Q: The target is a BC1872 family protein from Paenibacillus: MTREEILKLEGRLLDAAVAKHVMGWTDFTPIDPDYDFTVRANGRNSNYATSPDGKRTWFPVYHREISSAWEVLNKLIQLGMEINVGFYEKWDCAIDYRGTQYDEQAETAPEAICKASLLAVLGI

The starting nanobody, numbered sequentially like the target, is: QVQLVESGGGLVQPGGSLRLSCAASRSSRIILGWGWYRQAPGKERESVASHLIVDMKMYADSVKGRFTISRDNAKNTVYLQMNSLKPEDTAVYYCTTLLAGSRGTSWGQGTQVTVSS

Predicted starting complex, target first:
């Protein structure tokens, strides 16, 4: 997989990638990109996973909810990363980790945080 | 758009196995993932398994541990290995792709899976 492919993730697909690779969620059901939350309708059972503390529930809307994106930042800090979030025509999240810088811009701060965190954790 | 061709369905006894294949035509758009859906008579179409480009494999709870999704990038093909099949797995199985910026994808004719003693 490439940096460009990761940067094309959006919506619940982006949330699922962050939940798995950054936040430690496991055992995902298939993602329904038309819904921000798990929807059980007509036999659908989507957007669920097992949280790091063992609860089977929907994973957060990291890409849109700033409180959820803030939890991503706290996780990166626990991993020893240095982080700068700013606004320069667009939102920017810059991560320094072990001598490598991982930067990404987006229209919103939660999106910039999510994409930069994925690049940093995956080392690309 | 991506052209999708499903194959590998058939009639099998309970406890049996089948492997479904889905070949995709070349696309100028980035494929973010692959999905298998199924529809049984009188029921809504439901998602069965997905494979995101970030090496995430995802399964509905009803098939977890029995079904395995995989892909072969060189052949632009995704597979669904179905083991320990049950009568409730009887359905038409469809494959789909998750394209960057796309709203929905083309559906093929599907491939019938029938699990019956």
């Amino acid at each position: 997989m490439t940096r460009e492919e990761i940067l094309k993730l959006e919506g619940r697909l982006l949330d699922a990638a962050v939940a798995k690779h950054v936040m430690g969620w496991t055992d995902f059901t298939p993602i329904d990109p038309d819904y921000d939350f798990t929807v059980r309708a007509n036999g659908r059972n989507s957007n669920y996973a097992t949280s790091p503390d063992g609860k089977r529930t929907w994973f957060p809307v990291y890409h849109r909810e700033i409180s959820s994106a803030w939890e991503v930042l706290n996780k990166l800090i626990q991993l020893g990363m240095e982080i700068n979030v700013g606004f320069y025509e667009k939102w920017d999240c810059a991560i320094d980790y072990r001598g490598t810088q991982y930067d990404e811009q987006a229209e919103t701060a939660p999106e910039a945080i999510c994409k930069a965190s994925l690049l940093a954790v995956l080392g690309i | 758009q991506v052209q999708l061709v499903e194959s590998g369905g058939g009639l099998v006894q309970p406890g049996g196995s089948l492997r479904l294949s889905c070949a995709a035509s070349r696309s100028s758009r980035i494929i973010l993932g692959w999905g298998w859906y199924r529809q049984a008579p009188g029921k809504e179409r439901e998602s069965v398994a997905s494979h995101l480009i970030v090496d995430m494999k995802m399964y509905a709870d009803s098939v977890k541990g029995r079904f395995t999704i995989s892909r072969d990038n060189a052949k632009n093909t995704v597979y669904l290995q179905m083991n320990s099949l049950k009568p409730e797995d009887t359905a038409v199985y469809y494959c789909t792709t998750l394209l960057a910026g796309s709203r929905g994808t083309s559906w093929g004719q599907g491939t019938q899976v029938t699990v019956s003693s």

A: Nothing here is measured; all structures and effects on binding are a model's predictions.

Q: Imagine mutating the binder's glycine 33 to tryptophan. How does affinity compare?

A: Predicted affinity is higher, and this mutant becomes the reference. Gly33, in CDR1, has no steady contact, whereas tryptophan lies against target Leu13, Ile31 and Pro33 and hydrogen-bonds to the Ile31 backbone. It probably fills a vacant hydrophobic site. Binder Tyr37, Ser50 and Thr105 also gain hydrogen bonds to that target loop.

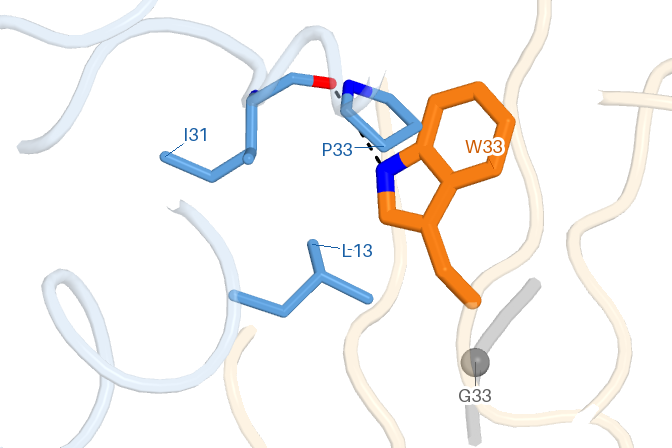
Glycine 33 to tryptophan, with the old residue gray, the new orange, and target Leu13, Ile31 and Pro33 blue. Each close-up shows one of several predicted models, with close polar atoms joined by dashes; only those that persist from model to model count as bonds in the text.

Q: Does the leucine 98 to phenylalanine mutant bind less well than the reference?

A: No, about as well in the prediction, so the reference stays. This CDR3 position keeps target Pro33 and now reaches Glu10 and Leu13, without evident benefit.

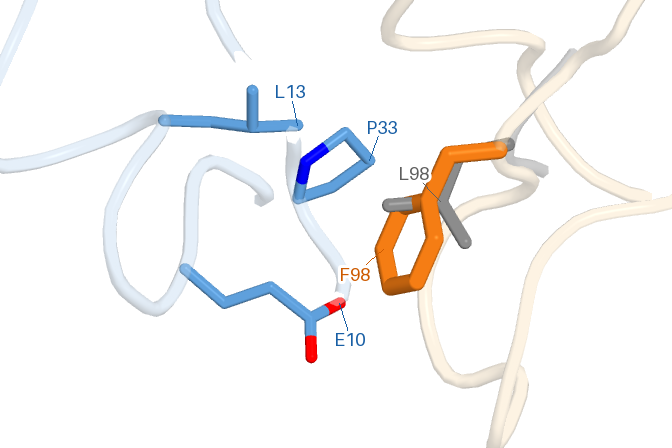
Leucine 98 to phenylalanine, near target Glu10, Leu13 and Pro33.

Q: If serine 50 and tyrosine 59 both change to arginine, does binding suffer?

A: Yes, predicted binding suffers greatly. In CDR2, Ser50 touches target Pro30 and hydrogen-bonds to the Ile31 backbone, while binder Tyr59 only grazes that loop. The mutant cannot be placed reliably. Arginine may be too large at 50, but the two mutations are not separated.

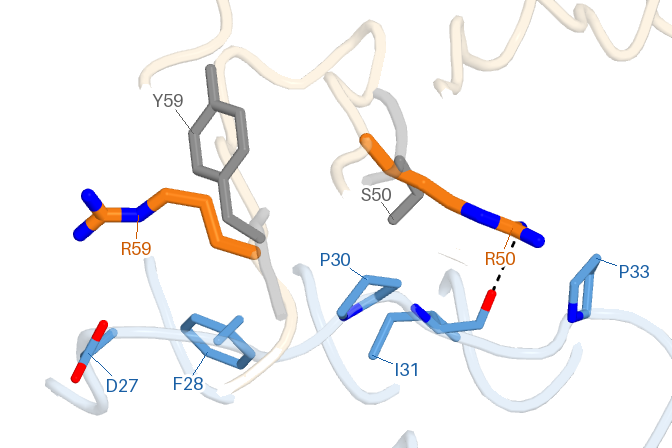
Serine 50 and tyrosine 59 to arginine, near target Phe28, Pro30 and Ile31.

Q: Could leucine 52 to tyrosine with leucine 98 to isoleucine weaken the interaction?

A: Yes, it is expected to be far weaker. Leu52, in CDR2, rests on target Leu13, and Leu98 on target Pro33. No dependable binding position emerges for the mutant, so crowding by the tyrosine is only a guess.

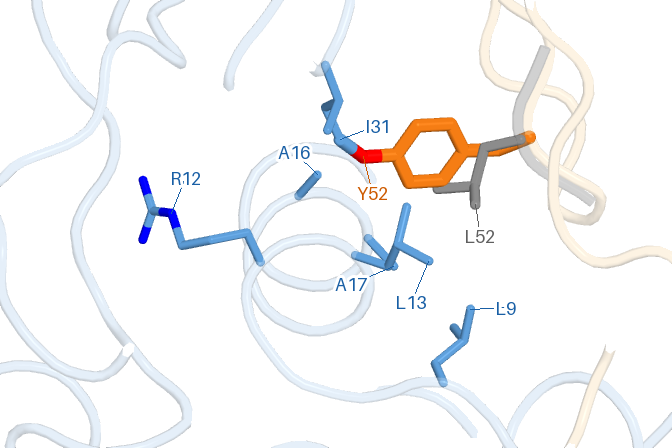
Leucine 52 to tyrosine, near target Leu9, Leu13 and Ile31.

Q: Suppose the only change is threonine 105 to asparagine. How does affinity compare?

A: Predicted affinity is roughly unchanged, and the reference stays. This CDR3 residue loses its hydrogen bond to target Asp34 and merely brushes Pro33 and Asp34, so that bond alone seems dispensable.

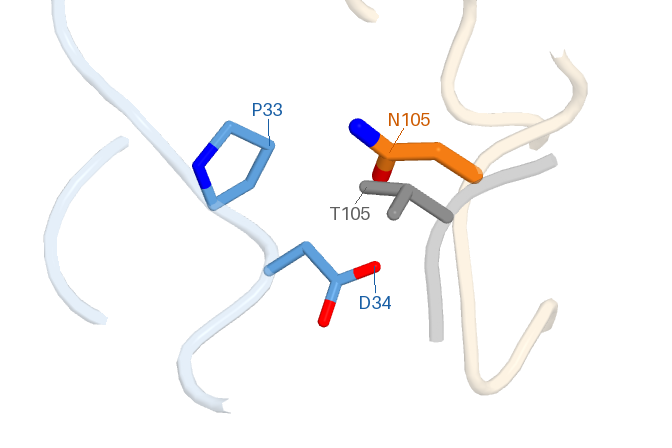
Threonine 105 to asparagine, near target Pro33 and Asp34.

Q: Does a mutant with leucine 52 to lysine and methionine 58 to phenylalanine bind less well?

A: Yes, far less well in the model. Leu52 meets target Leu13, and Met58, also in CDR2, covers target Phe28, Thr29 and Ile31. The mutant's placement is uncertain. Burying lysine's charge at a hydrophobic contact is a plausible cause, though this pair cannot establish it.

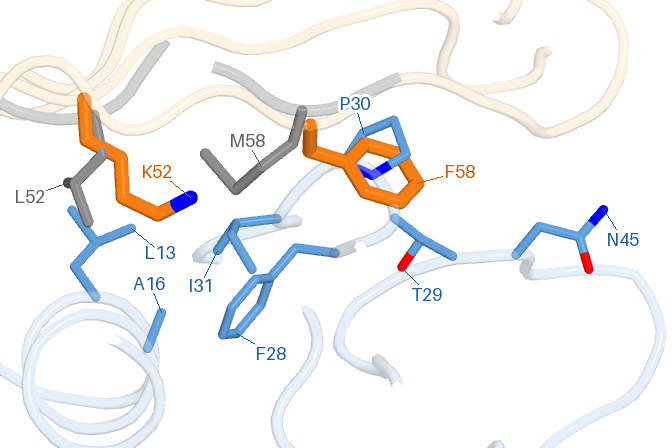
Leucine 52 to lysine and methionine 58 to phenylalanine, overlaid on the reference pose near target Leu13, Phe28 and Ile31.

Q: With glycine 104 to threonine and threonine 105 to alanine, does binding suffer?

A: No, it is predicted to hold steady, and neither is kept. Gly104's faint touch and Thr105's hydrogen bond to target Asp34 both vanish, suggesting that this part of CDR3 contributes little in the reference.

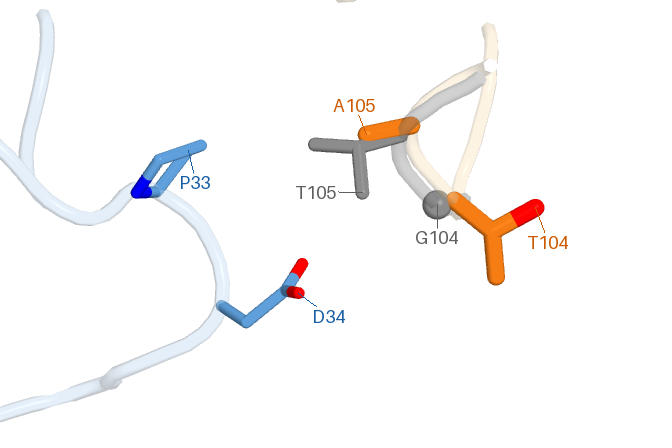
Glycine 104 to threonine and threonine 105 to alanine, near target Pro33 and Asp34.

Q: Could glycine 104 to arginine with threonine 105 to serine weaken the interaction?

A: Unlikely; the model expects it to strengthen, and this becomes the reference. Where glycine hardly reaches, Arg104 hydrogen-bonds to the backbone of target Asp34. Ser105 retains a hydrogen bond to that aspartate and adds one through its own backbone. This fuller grip, perhaps helped by opposite charges, may explain the gain, which belongs to the pair.

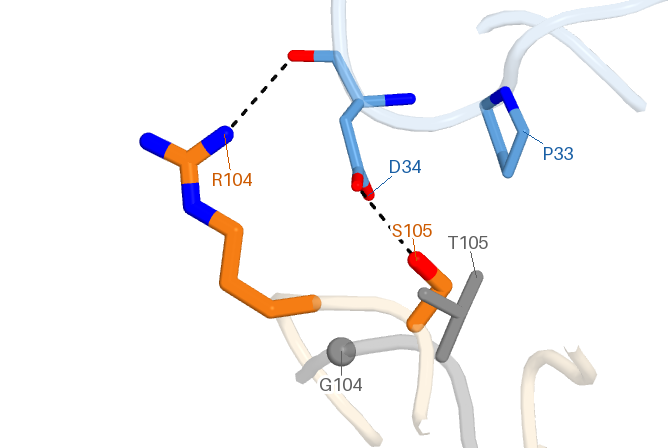
Glycine 104 to arginine and threonine 105 to serine, near target Pro33 and Asp34.

Q: Imagine leucine 32 to phenylalanine with valine 54 to proline. How does affinity compare?

A: Predicted affinity is far lower. In CDR1, position 32 keeps target Lys8 but trades Leu13 for Leu9. In CDR2, position 54 keeps target Met1 but loses Ile6 and Leu9. Poorer hydrophobic fit from either mutation could be responsible.

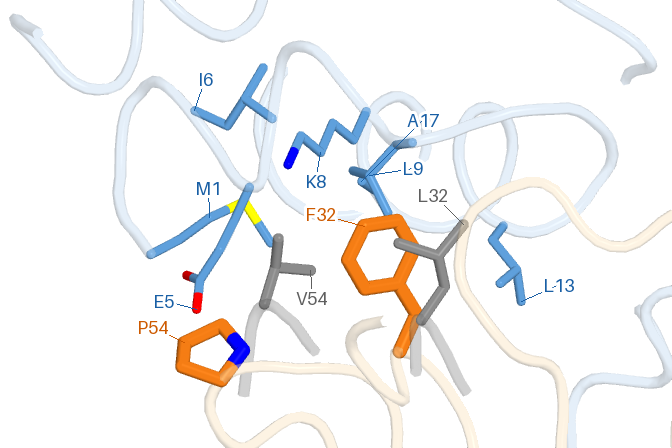
Leucine 32 to phenylalanine and valine 54 to proline, near target Met1, Lys8 and Leu9.

Q: Does the serine 50 to tryptophan mutant bind less well?

A: Yes, less well by prediction. The ring reaches target Leu13, Pro30 and Ile31, but the binder shifts, and both its position 50 and its Trp33 lose their hydrogen bonds to the Ile31 backbone. Bulk here appears to displace a useful arrangement.

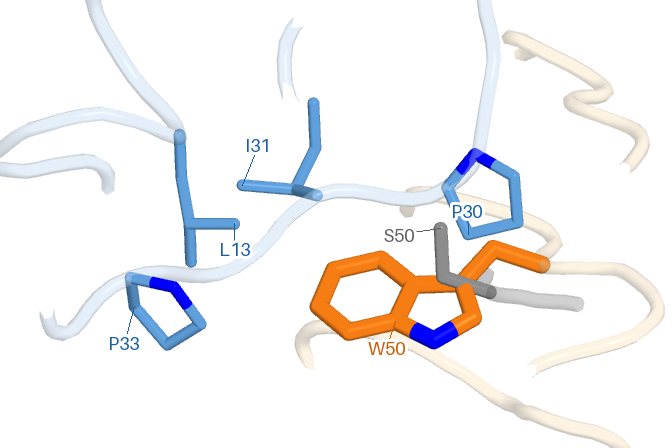
Serine 50 to tryptophan, near target Leu13, Pro30 and Ile31.

Q: With leucine 52 to threonine and serine 105 to phenylalanine, does binding suffer?

A: Yes, modelled binding suffers badly. Leu52 sits against target Leu13 and Ile31, while the shorter threonine scarcely reaches Leu13. Phe105 lies on target Pro33 and Asp34 without serine's hydrogen bonds. Either loss may matter.

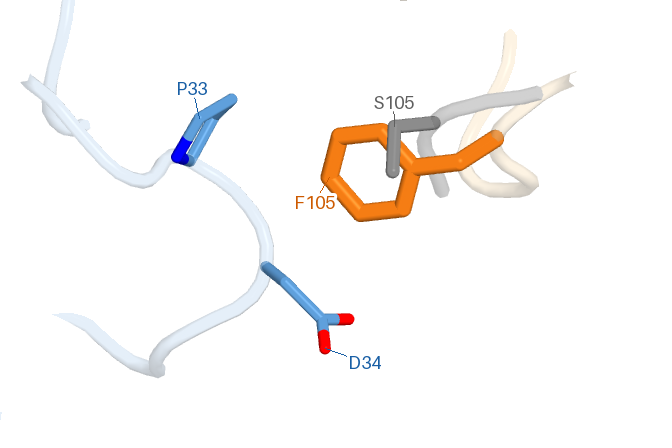
Serine 105 to phenylalanine, near target Pro33 and Asp34.

Q: Could leucine 32 to isoleucine with serine 50 to methionine weaken the interaction?

A: Yes, weakening is predicted. Position 32 keeps target Lys8 but loses Leu13. Met50 touches target Pro30 and Ile31 without serine's hydrogen bond, the binder moves, and its Trp33 lets go of Ile31. This again suggests crowding at 50, although isoleucine may contribute.

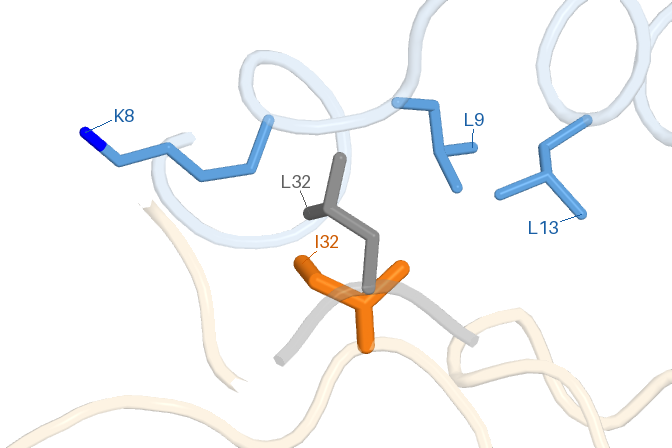
Leucine 32 to isoleucine, near target Lys8, Leu9 and Leu13.

Q: Imagine methionine 58 to phenylalanine alone. How does affinity compare?

A: Predicted affinity is higher, and this becomes the reference. The ring keeps target Phe28 and Ile31 while dropping Thr29. Contacts alone do not explain the gain, but a rigid aromatic may fit this patch better than flexible methionine. It also points to lysine 52 as the problem in the earlier pairing.

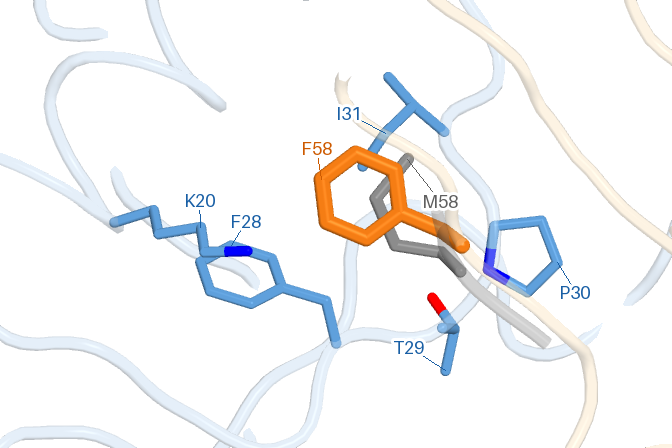
Methionine 58 to phenylalanine, near target Phe28, Thr29 and Ile31.

Q: Does a mutant with isoleucine 53 to valine and valine 54 to proline bind less well?

A: No, about as well in the model, so the reference stays. In CDR2, Val53 keeps target Glu5 and adds Leu9, while Pro54 exchanges target Met1, Glu5, Ile6 and Leu9 for Thr2. Proline's tolerance here casts suspicion on its earlier partner, phenylalanine 32, though the backgrounds differ.

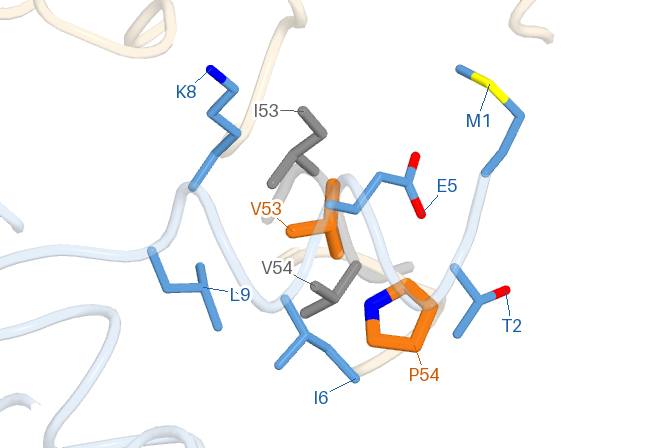
Isoleucine 53 to valine and valine 54 to proline, near target Thr2, Glu5 and Leu9.

Q: With phenylalanine 58 to arginine and leucine 98 to tyrosine, does binding suffer?

A: Yes, computed binding falls sharply. Arg58 touches target Phe28 and Thr29 but loses Ile31 and brings positive charge close to Lys20, a likely repulsion. Tyr98 keeps target Pro33, adds Leu13 and hydrogen-bonds to Glu10, evidently without making up the loss.

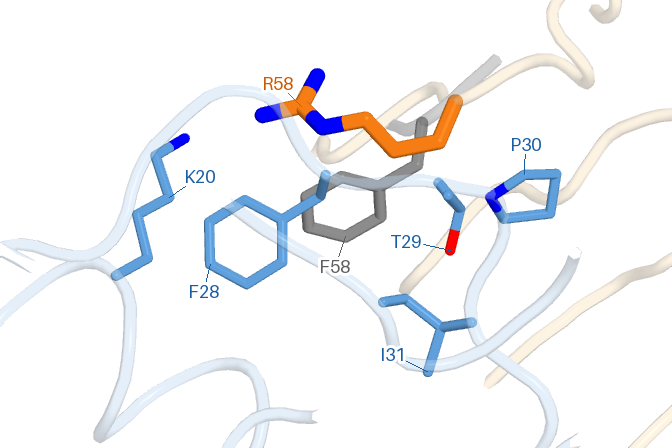
Phenylalanine 58 to arginine, near target Lys20, Phe28 and Ile31.

Q: Could isoleucine 53 to valine with lysine 57 to threonine weaken the interaction?

A: Yes, it is predicted to be much weaker. Position 53 still touches target Glu5, and CDR2 position 57 has no steady contact before or after, so the local contacts do not explain it. Elsewhere, binder Leu52 loses target Ile31 and binder Val54 loses target Glu5, hinting at an indirect effect on the loop.

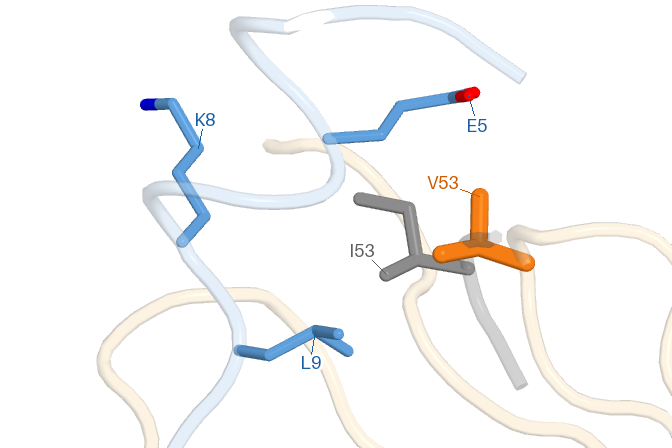
Isoleucine 53 to valine, near target Glu5, Lys8 and Leu9.

Q: Imagine leucine 52 to arginine with isoleucine 53 to phenylalanine. How does affinity compare?

A: Predicted affinity is far lower. In the reference, Leu52 meets target Leu13 and Ile31, and Ile53 meets target Glu5; the mutant has no trustworthy placement. A long, charged side chain probably suits that hydrophobic patch poorly, but phenylalanine may share the blame.

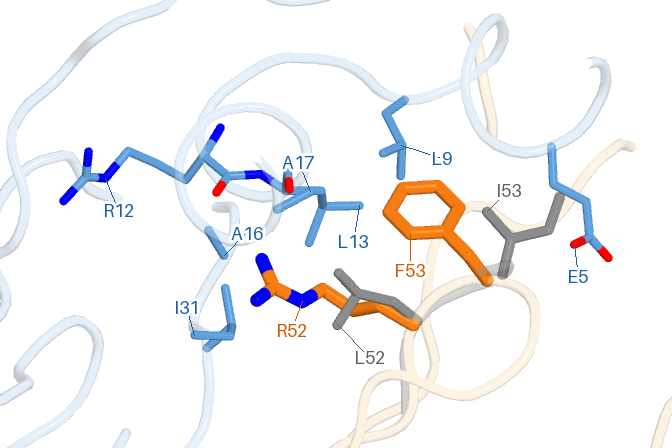
Leucine 52 to arginine and isoleucine 53 to phenylalanine, overlaid on the reference pose near target Glu5, Leu13 and Ile31.

Q: Does the mutant with only leucine 98 to tyrosine bind less well?

A: No, predicted binding is about the same, and leucine stays. Tyrosine keeps target Pro33 and adds packing and a hydrogen bond with Glu10, perhaps merely replacing bonds to water. Its neutrality implicates arginine 58 in the earlier double mutant.

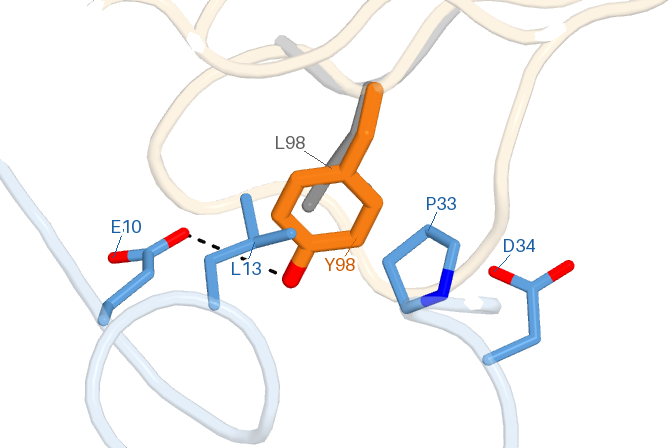
Leucine 98 to tyrosine, near target Glu10, Leu13 and Pro33.

Q: Which design is best overall?

A: It carries glycine 33 to tryptophan, methionine 58 to phenylalanine, glycine 104 to arginine and threonine 105 to serine. It is predicted to bind far better than the start, with a confidently modelled interface: QVQLVESGGGLVQPGGSLRLSCAASRSSRIILWWGWYRQAPGKERESVASHLIVDMKFYADSVKGRFTISRDNAKNTVYLQMNSLKPEDTAVYYCTTLLAGSRRSSWGQGTQVTVSS

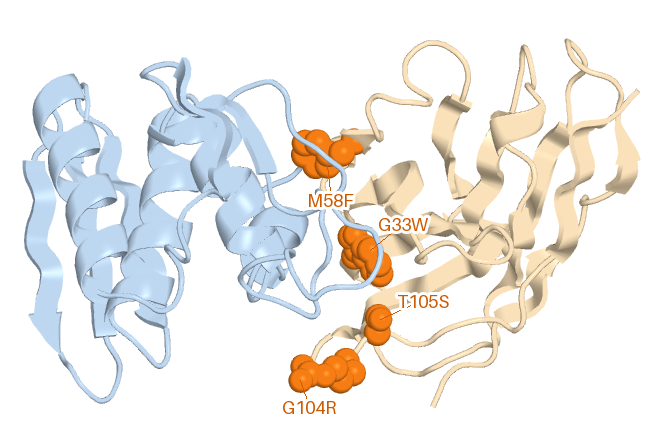
The whole complex, with the target pale blue, the binder pale orange and side chains that differ from the start as orange spheres.

Q: What does this target want from a binder?

A: The predictions favor hydrophobic cover for target Leu13, Phe28, Ile31 and Pro33, supplied by binder Trp33, Leu52 and Phe58. They also favor hydrogen bonds along the target's loop: from Trp33 and a small Ser50 to the Ile31 backbone, from Tyr37 to Asp32, and from Ser105, paired with Arg104, to Asp34. Binder position 98 accepts leucine, phenylalanine or tyrosine about equally, so extra contact is not automatically a gain.

They disfavor bulk at binder position 50 and positive charge at 58. Every mutant replacing binder Leu52 or Leu32 also fares worse, although always alongside another mutation, so both leucines are safest kept.